# Substitutions in a minibinder against dephospho-CoA kinase

The target is dephospho-CoA kinase from Lactobacillaceae.

Target sequence: MARVFGITGGIATGKSYVSNILKKQGYTVYDADQIAHTVGNQPEVLAKITEEFGDDANNNGQLNRSYIGKIVFNDSEKLERLNNIIQPPILKKVLQIIREIQSDKTKELCFMEVPLLFEEGYEKYFDGTIVVSADRKTQLHRLIQRDQITEDFAKSKIAKQMSLSEKRQKADFVIDNSEGRNVNRQVVDLLEELKTNL

Starting binder sequence: SSERLERMFETLQFMLEDAEAILEEIAKAKENGDSEEYTEELIEEAEELYDAINELFKKFLMGGGSISLAYYLRKRMDKIKKRLDELKQ

A model of the two together, with the target as the first chain:
């Protein structure tokens, strides 16, 4: 029976790079945000959204995100109401996908990217968790290149965020995507460990 | 693209943590009896950062960002705004 692992990371740790390696190795990597996006287009969900926020929220059977964004971006009560409509069906869909994977005899391992895995307490829904980590020097270097910010600003911001050490302690597995590390080897070794314990 | 939205979300989290840290420093400065000029400089910095967060949040949500992630961000933004307004008193 297949097992499902949740994948998360920290600021500028390169979670997508690791996910792409897994896909190239032939594994399915689900995206929890993409699942949420598809739930917003379900007829029942879309009907509730249009009832609350008007018919213009429905664009030919798809959620009109620009329209909805204009309504809720400055209105916390409306954004909360919108979230209360979508969250239950999102969780139901995620759990359904996990259950379907776990019952699929043709698969052994699948993965799901979850942005706020530990912050929202989602780790309990998975067979295990993987954190993509990087050392502080690597995070800083990537953040400067990516966001075109000064080195002094980046050092200050990385030092103030939630400790990546705490996430590493909570996760079942760690992939170190620091500069100079062989991430492909680590993914291969992880996959061998996971297959051996099946 | 989903990569651009992911980067925007990470940048917003980064900026929110910075704003939260500035608010803590304002509170400490007031407790320690630091000068009003110093605390006013920190307040101005927090207000400018909040405005930048709000601008990027709008782009994130209107660009198709996750509603669940937007709600998470909004809760943190509202807490910062409320705290900032209290500290200005």
């Amino acid at each position: 029976m297949a097992r499902v692992f949740g994948i998360t990371g920290g600021i500028a740790t390169g979670k997508s790079y690791v996910s792409n390696i897994l896909k190239k190795q032939g594994y399915t990597v689900y995206d929890a945000d993409q699942i949420a996006h598809t739930v917003g287009n379900q007829p029942e969900v879309l009907a509730k959204i249009t009832e609350e926020f008007g018919d213009d929220a429905n664009n030919n059977g798809q959620l009109n995100r620009s329209y909805i964004g204009k309504i809720v971006f400055n209105d916390s009560e409306k954004l909360e109401r919108l979230n209360n409509i979508i969250q239950p069906p999102i969780l139901k869909k995620v759990l359904q996908i996990i259950r379907e994977i776990q019952s699929d005899k043709t698969k052994e391992l699948c993965f799901m990217e979850v942005p706020l895995l530990f912050e929202e307490g989602y780790e309990k829904y998975f067979d295990g968790t993987i954190v993509v980590s990087a050392d502080r020097k690597t995070q800083l270097h990537r953040l400067i290149q990516r966001d075109q910010i000064t080195e002094d600003f980046a050092k200050s911001k990385i030092a103030k965020q939630m400790s990546l050490s705490e996430k590493r302690q909570k996760a079942d597995f760690v992939i170190d995507n620091s500069e100079g590390r062989n991430v492909n080897r680590q993914v291969v070794d992880l996959l061998e460990e996971l297959k051996t314990n099946l | 693209s989903s990569e651009r939205l992911e980067r925007m979300f990470e940048t917003l989290q980064f900026m929110l943590e910075d704003a939260e840290a500035i608010l803590e420093e304002i509170a400490k400065a007031k407790e320690n009896g630091d000068s009003e000029e110093y605390t006013e400089e920190l307040i101005e910095e927090a207000e400018e950062l909040y405005d930048a967060i709000n601008e990027l949040f709008k782009k994130f949500l209107m660009g198709g960002g996750s509603i669940s992630l937007a709600y998470y961000l909004r809760k943190r933004m509202d807490k910062i705004k409320k705290r900032l307004d209290e500290l200005k008193q």

All structures and binding effects here are model predictions, not experimental findings.

## Helix 1 and the loop before helix 3

Round 1 changed the binder's E to K at position 6, in helix 1, and S to E at position 66, in the loop. E6 had salt-bridged target K15 and hydrogen-bonded to S16, while S66 grazed target D33. The result was likely a better binder than the start and became the current lead. K6 formed salt bridges with target D31 and E113, and E66 rested against target A36. Lysine plausibly suited that acidic patch, though neither substitution was tested alone.

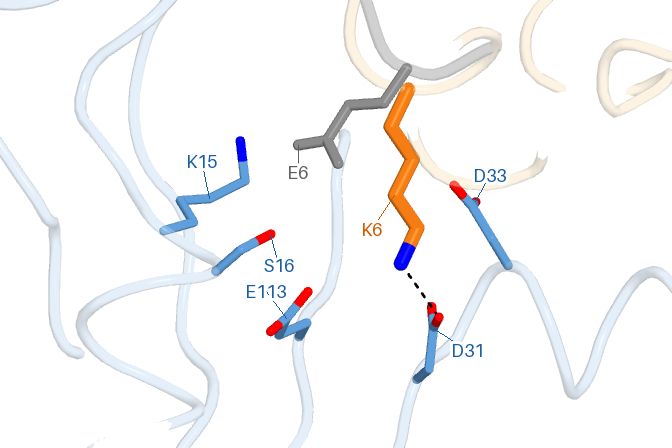
E to K at position 6 near target K15, S16, D31, D33 and E113, with the old side chain gray, the new one orange and target residues blue. In every panel, a dashed line is a polar contact in that particular model; a bond that most other predictions lack is treated as absent in the text.

## Helices 2 and 3

Round 2 changed L to V at position 61 in helix 2, where leucine lay against target G69, V72 and F73. Predicted binding was equivalent, so the lead stayed. The shorter valine kept G69 and F73, suggesting that reaching V72 mattered little.

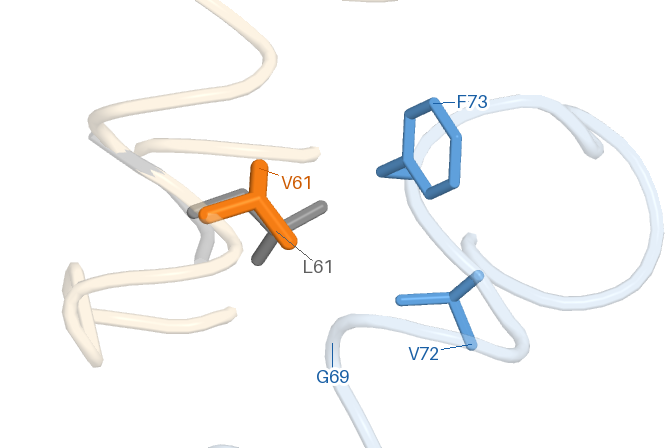
L to V at position 61, with target G69, V72 and F73.

Round 3 changed A to P at position 70 and Y to N at position 72, both in helix 3. A70 had brushed target L79, and Y72 had leaned on target L116 and E119. The pair appeared to impair predicted binding severely and was dropped. The complex could not be modelled reliably. Proline may have disrupted the helix, or the aromatic ring may have been needed.

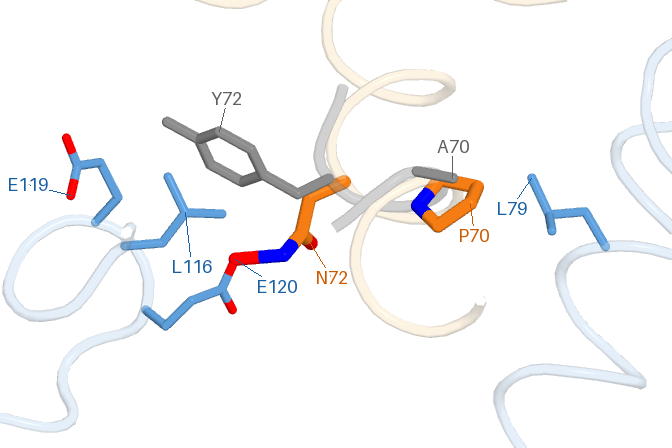
A to P at position 70 and Y to N at position 72, with target L79, L116, E119 and E120.

Round 4 changed S to P at position 68, where serine hydrogen-bonded to target N83 and Q87. This was likely a better binder and became the current lead. P68 sat against target Q87 and I90, and binder E66 gained a hydrogen bond to target H37. Proline often fits near a helix's start, and here it may have steadied the adjoining loop while adding nonpolar contact.

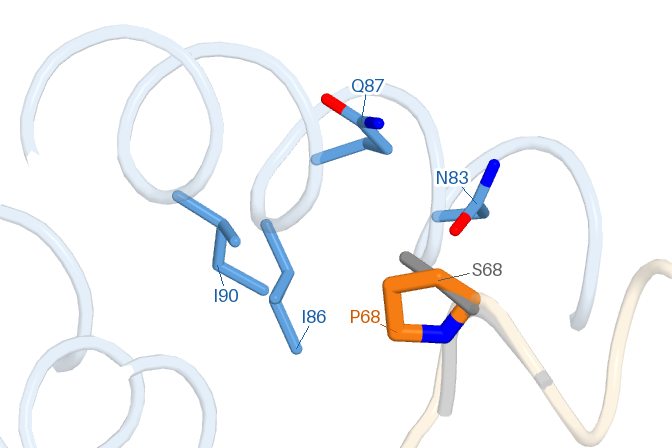
S to P at position 68, with target N83, I86, Q87 and I90.

Round 5 changed D to T at position 18, in helix 1, and Y to I at position 71. D18 had salt-bridged target K157, while Y71 lay along target L79, E80 and N83 and hydrogen-bonded to E80. Relative to the current lead, the pair gave an equivalent binder in the model and was not kept. Both replacements touched the same neighbors without the polar bonds, which therefore seemed dispensable.

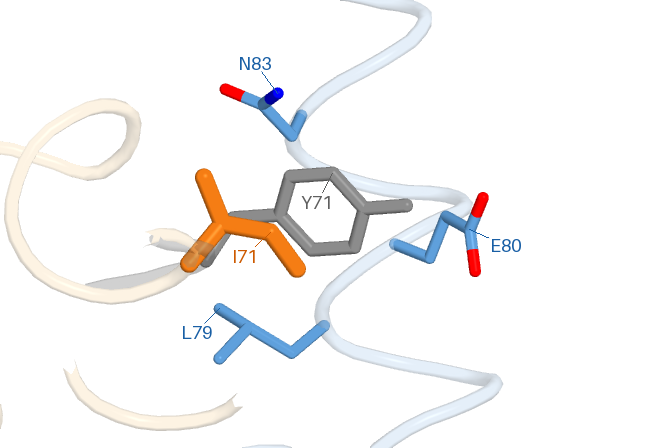
Y to I at position 71, with target L79, E80 and N83.

Round 6 changed Q to E at position 13, in helix 1, and R to K at position 74. Q13 had skimmed target L116 and E119, while R74 touched target S76 and L79 and hydrogen-bonded to the F73 backbone. The pair appeared to have no effect on predicted binding and was set aside. E13 met target I11 but sat near the like-charged E119. K74 lost the hydrogen bond yet kept S76 and L79, so another long, basic side chain apparently sufficed.

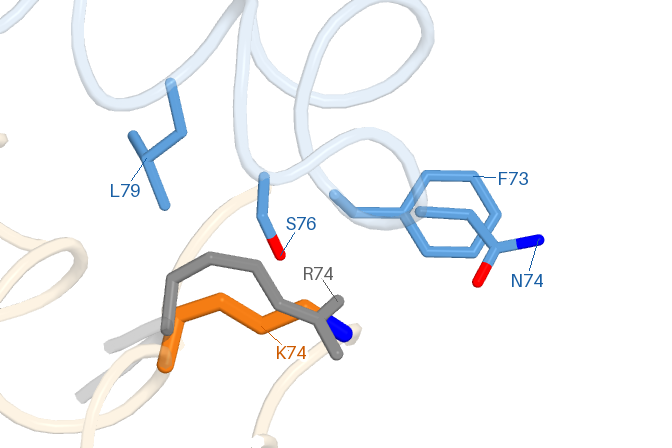
R to K at position 74, with target F73, S76 and L79.

## The loop and the face of helix 1

Round 7 changed F to L at position 9 and E to D at position 66. F9 had rested on target L116. E66 by now touched target D33 and A36, hydrogen-bonded to H37 and salt-bridged R65. The variant was likely a far poorer binder and was discarded. L9 shifted to target P115, while D66 lost the glutamate's bonds and sat near the negative D33. Aspartate may have been too short, although position 9 could share the blame.

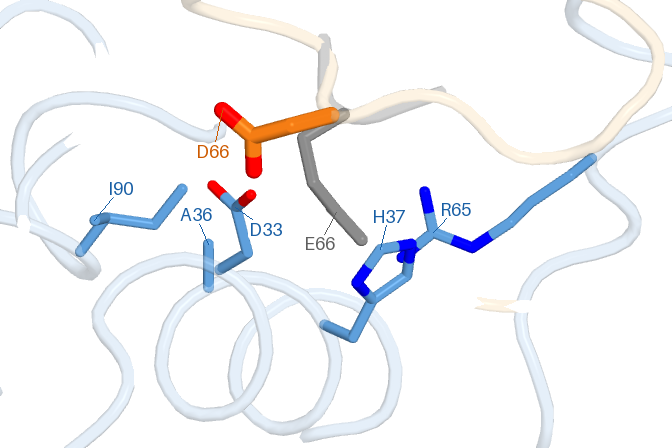
E to D at position 66, with target D33, A36, H37 and R65.

Round 8 changed E to D at position 3 and F to G at position 14. E3 had only grazed target S16, but F14 nestled against target I11, L143, K157 and I158. The modelled binder was equivalent to the current lead, which stayed. D3 made no lasting contact, G14 merely brushed target Q161, and binder F9 picked up target P115. The contacts do not explain why losing the ring cost so little.

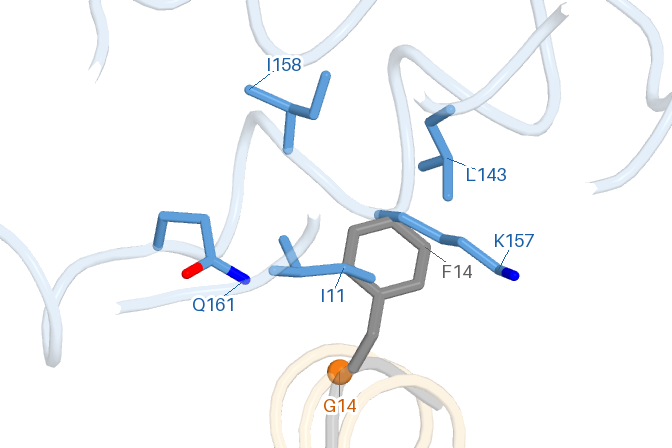
F to G at position 14, with target I11, L143, K157, I158 and Q161.

Round 9 changed F to A at position 14, removing the same ring, and F to M at position 57, where the helix 2 phenylalanine met target F73. These appeared to leave predicted binding unchanged and were not kept. A14 only skimmed target I11 and K157, and M57 only skimmed F73 and L79. New contacts, including a hydrogen bond from binder Q13 to target E119, may have compensated.

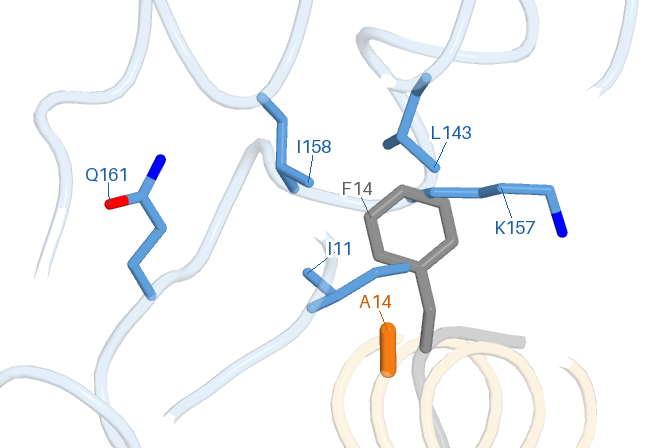
F to A at position 14, with target I11, L143, K157 and I158.

Round 10 changed E to K at position 66 and P to N at position 68, replacing the partner of target H37 and R65 and the proline against target Q87 and I90. This was likely a far poorer binder, and the lead stayed. K66 touched only target D33, and N68 made faint contact with target N83 and Q87. Weakening both neighboring footholds probably explained the drop.

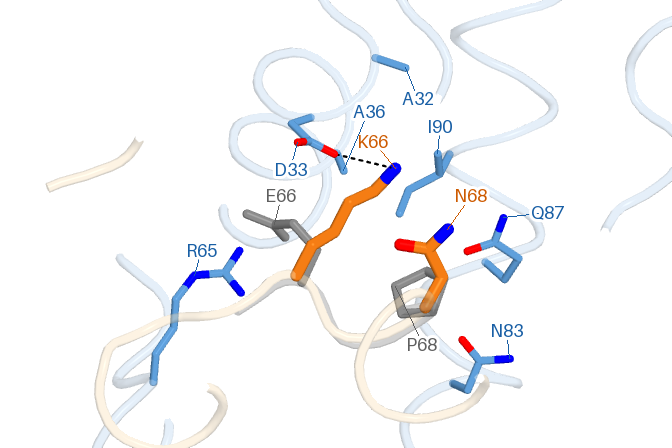
E to K at position 66 and P to N at position 68, with target D33, R65, Q87 and I90.

Round 11 changed R to Q at position 7 and I to L at position 22. R7 had lain against target R146 despite their shared charge, and I22 had no stable contact. The pair made an equivalent binder by prediction and was left out. Q7 still touched R146 and L22 stayed clear of the target, so the repulsion had probably been mild.

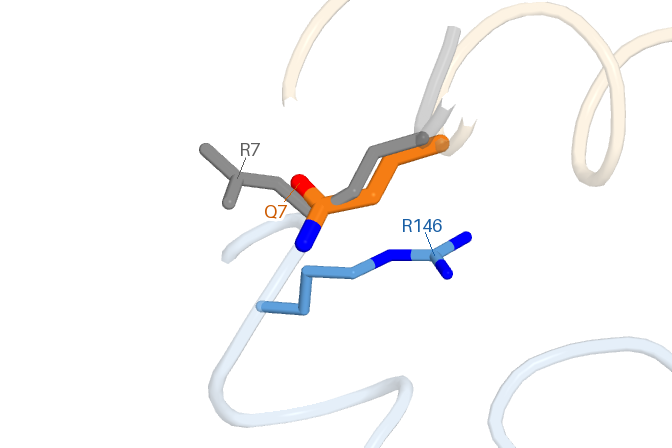
R to Q at position 7, with target R146.

Round 12 changed E to D at position 10, where glutamate touched target I11 and salt-bridged K15 and R146. This appeared to have no effect on predicted binding and was not carried forward. D10 kept I11 and K15 but lost R146, suggesting that a shorter acid was enough here.

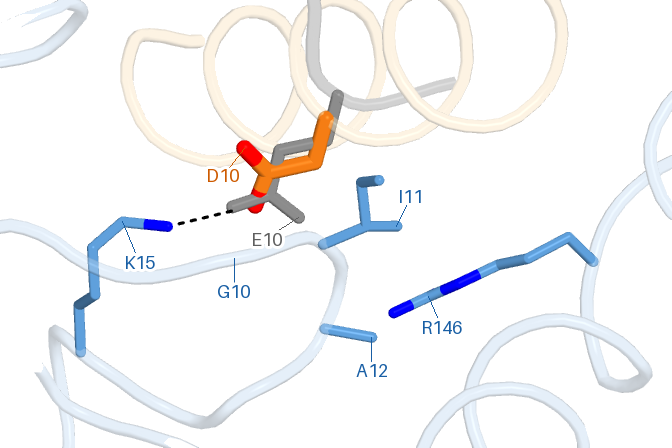
E to D at position 10, with target I11, K15 and R146.

Round 13 changed only E to R at position 66, again removing the partner of target H37 and R65. The result was likely a poorer binder and was dropped. R66 salt-bridged target D33 and touched A36, which apparently could not replace the lost bonds. Aspartate and lysine had lost those bonds too.

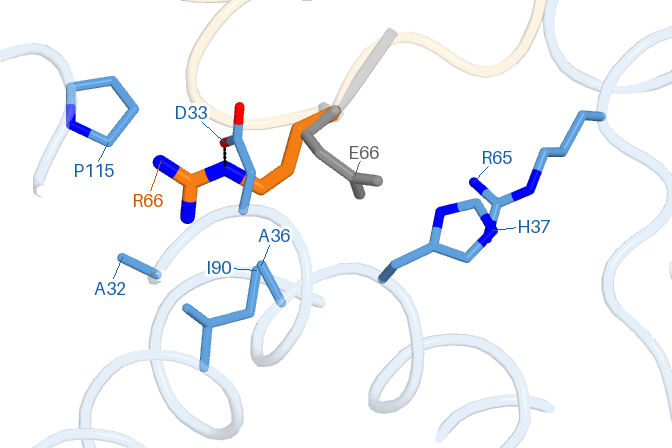
E to R at position 66, with target D33, A36, H37 and R65.

## Both ends of the interface

Round 14 changed G to F at loop position 64 and Y to K at position 71. G64 had brushed target R65, and Y71 lay along target L79, E80 and N83. Relative to the current lead, the pair made a far poorer binder in the model and was discarded. No trustworthy bound arrangement emerged. The loop may have needed glycine's flexibility, or lysine may have suited L79 less well than tyrosine or isoleucine.

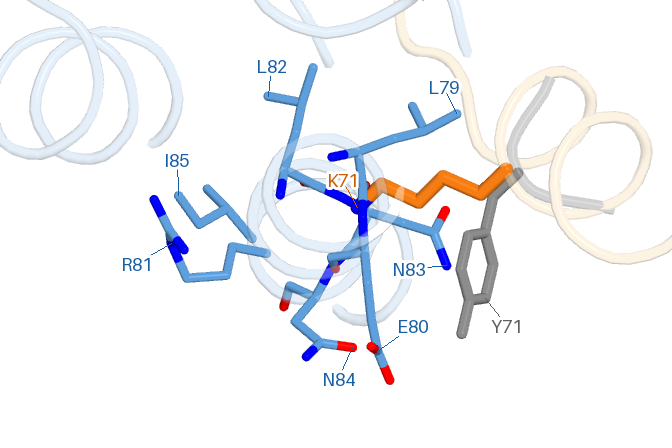
Y to K at position 71, with the variant laid onto the earlier design's pose near target L79, E80 and N83.

Round 15 changed Q to N at position 13, which skimmed target L116 and E119, and R to Y at position 74, which met target F73, S76 and L79. These appeared to impair predicted binding greatly, so the lead stayed. N13 touched target I11. Y74 kept S76 and L79 without bonding to F73, and binder D78 lost its hydrogen bond to S76. Lysine had also lacked the F73 bond, so ring bulk or lost charge seemed likelier causes, though N13 may have contributed.

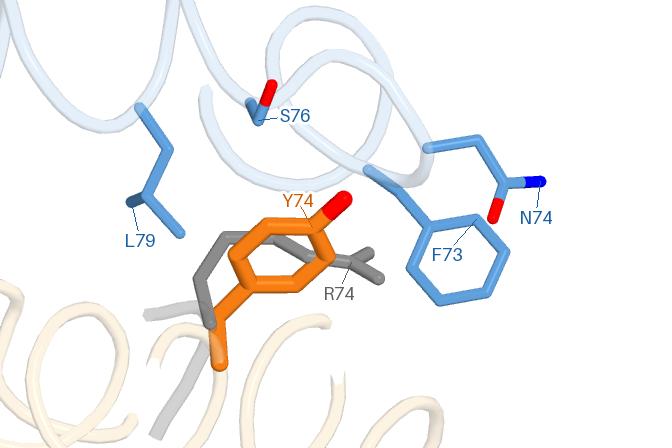
R to Y at position 74, with target F73, S76 and L79.

Round 16 changed F to Y at position 14 and D to H at position 18. F14 had touched target I11, L143, K157 and I158, and D18 had salt-bridged K157. The variant was likely a better binder and became the current lead. Y14 lay among target I11, L140, L143, I149, F153 and M162, while H18 met target F153 and A159. Binder E17 and E25 also reached target I11 and I158, respectively. Since the old phenylalanine had been expendable, the gain probably reflected a new fit against this hydrophobic patch, with the credit undivided between the rings.

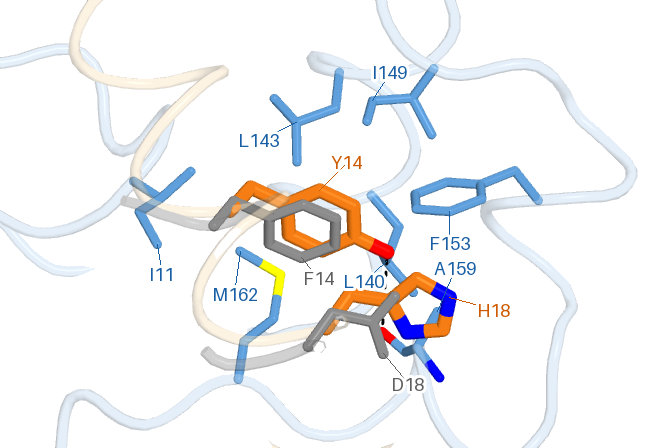
F to Y at position 14 and D to H at position 18, with target I11, L140, L143, I149, F153, A159 and M162.

Round 17 changed T to I at position 11 and I to L at position 67. T11 had hydrogen-bonded to target R146, and I67 sat against target L82, N83 and I86. The pair made a poorer binder by prediction and was not kept. The binder's I11 met target D147 with no hydrogen bond, L67 lost N83, and the new contacts of binder E17 and E25 disappeared. Either a greasy residue at a polar site or the altered branching could have been responsible.

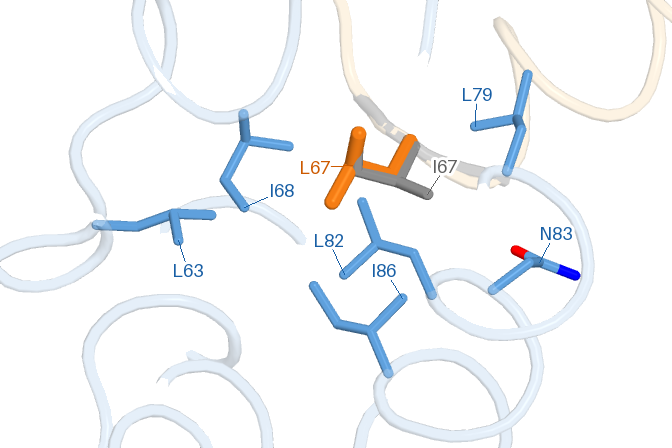
I to L at position 67, with target L79, L82, N83 and I86.

## What this target wants

The best design came from round 16 and carried K6, Y14, H18, E66 and P68. It was predicted to bind far better than the start, with a confidently modelled interface.

Final binder sequence: SSERLKRMFETLQYMLEHAEAILEEIAKAKENGDSEEYTEELIEEAEELYDAINELFKKFLMGGGEIPLAYYLRKRMDKIKKRLDELKQ

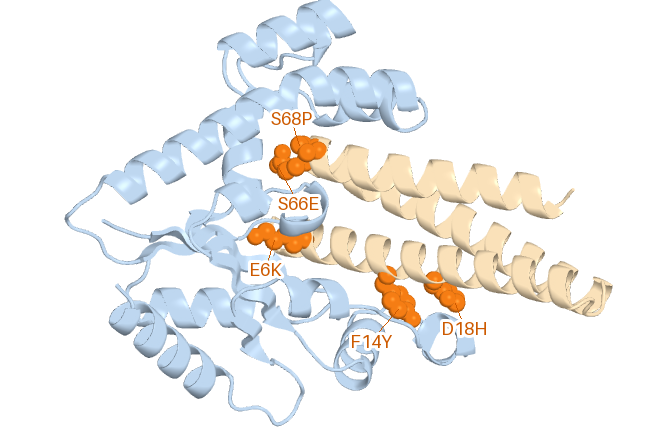
The final complex, with the target pale blue, the binder pale orange and side chains that differ from the start as orange spheres.

The predictions favored glutamate at binder position 66, reaching target H37 and R65, and proline at 68, against target Q87 and I90. These had the clearest support, from single substitutions. Paired changes also favored lysine at 6, facing target D31 and E113, and rings at 14 and 18 around target F153. Tyrosine or isoleucine served at 71, and arginine or lysine at 74, while positions 7, 10, 57 and 61 tolerated the replacements tried.

The predictions argued against a basic or shorter residue at 66. More tentatively, because these changes came in pairs, they argued against bulk at 64, proline at 70, lysine at 71 and tyrosine at 74, and for keeping the binder's F9, T11, I67 and Y72.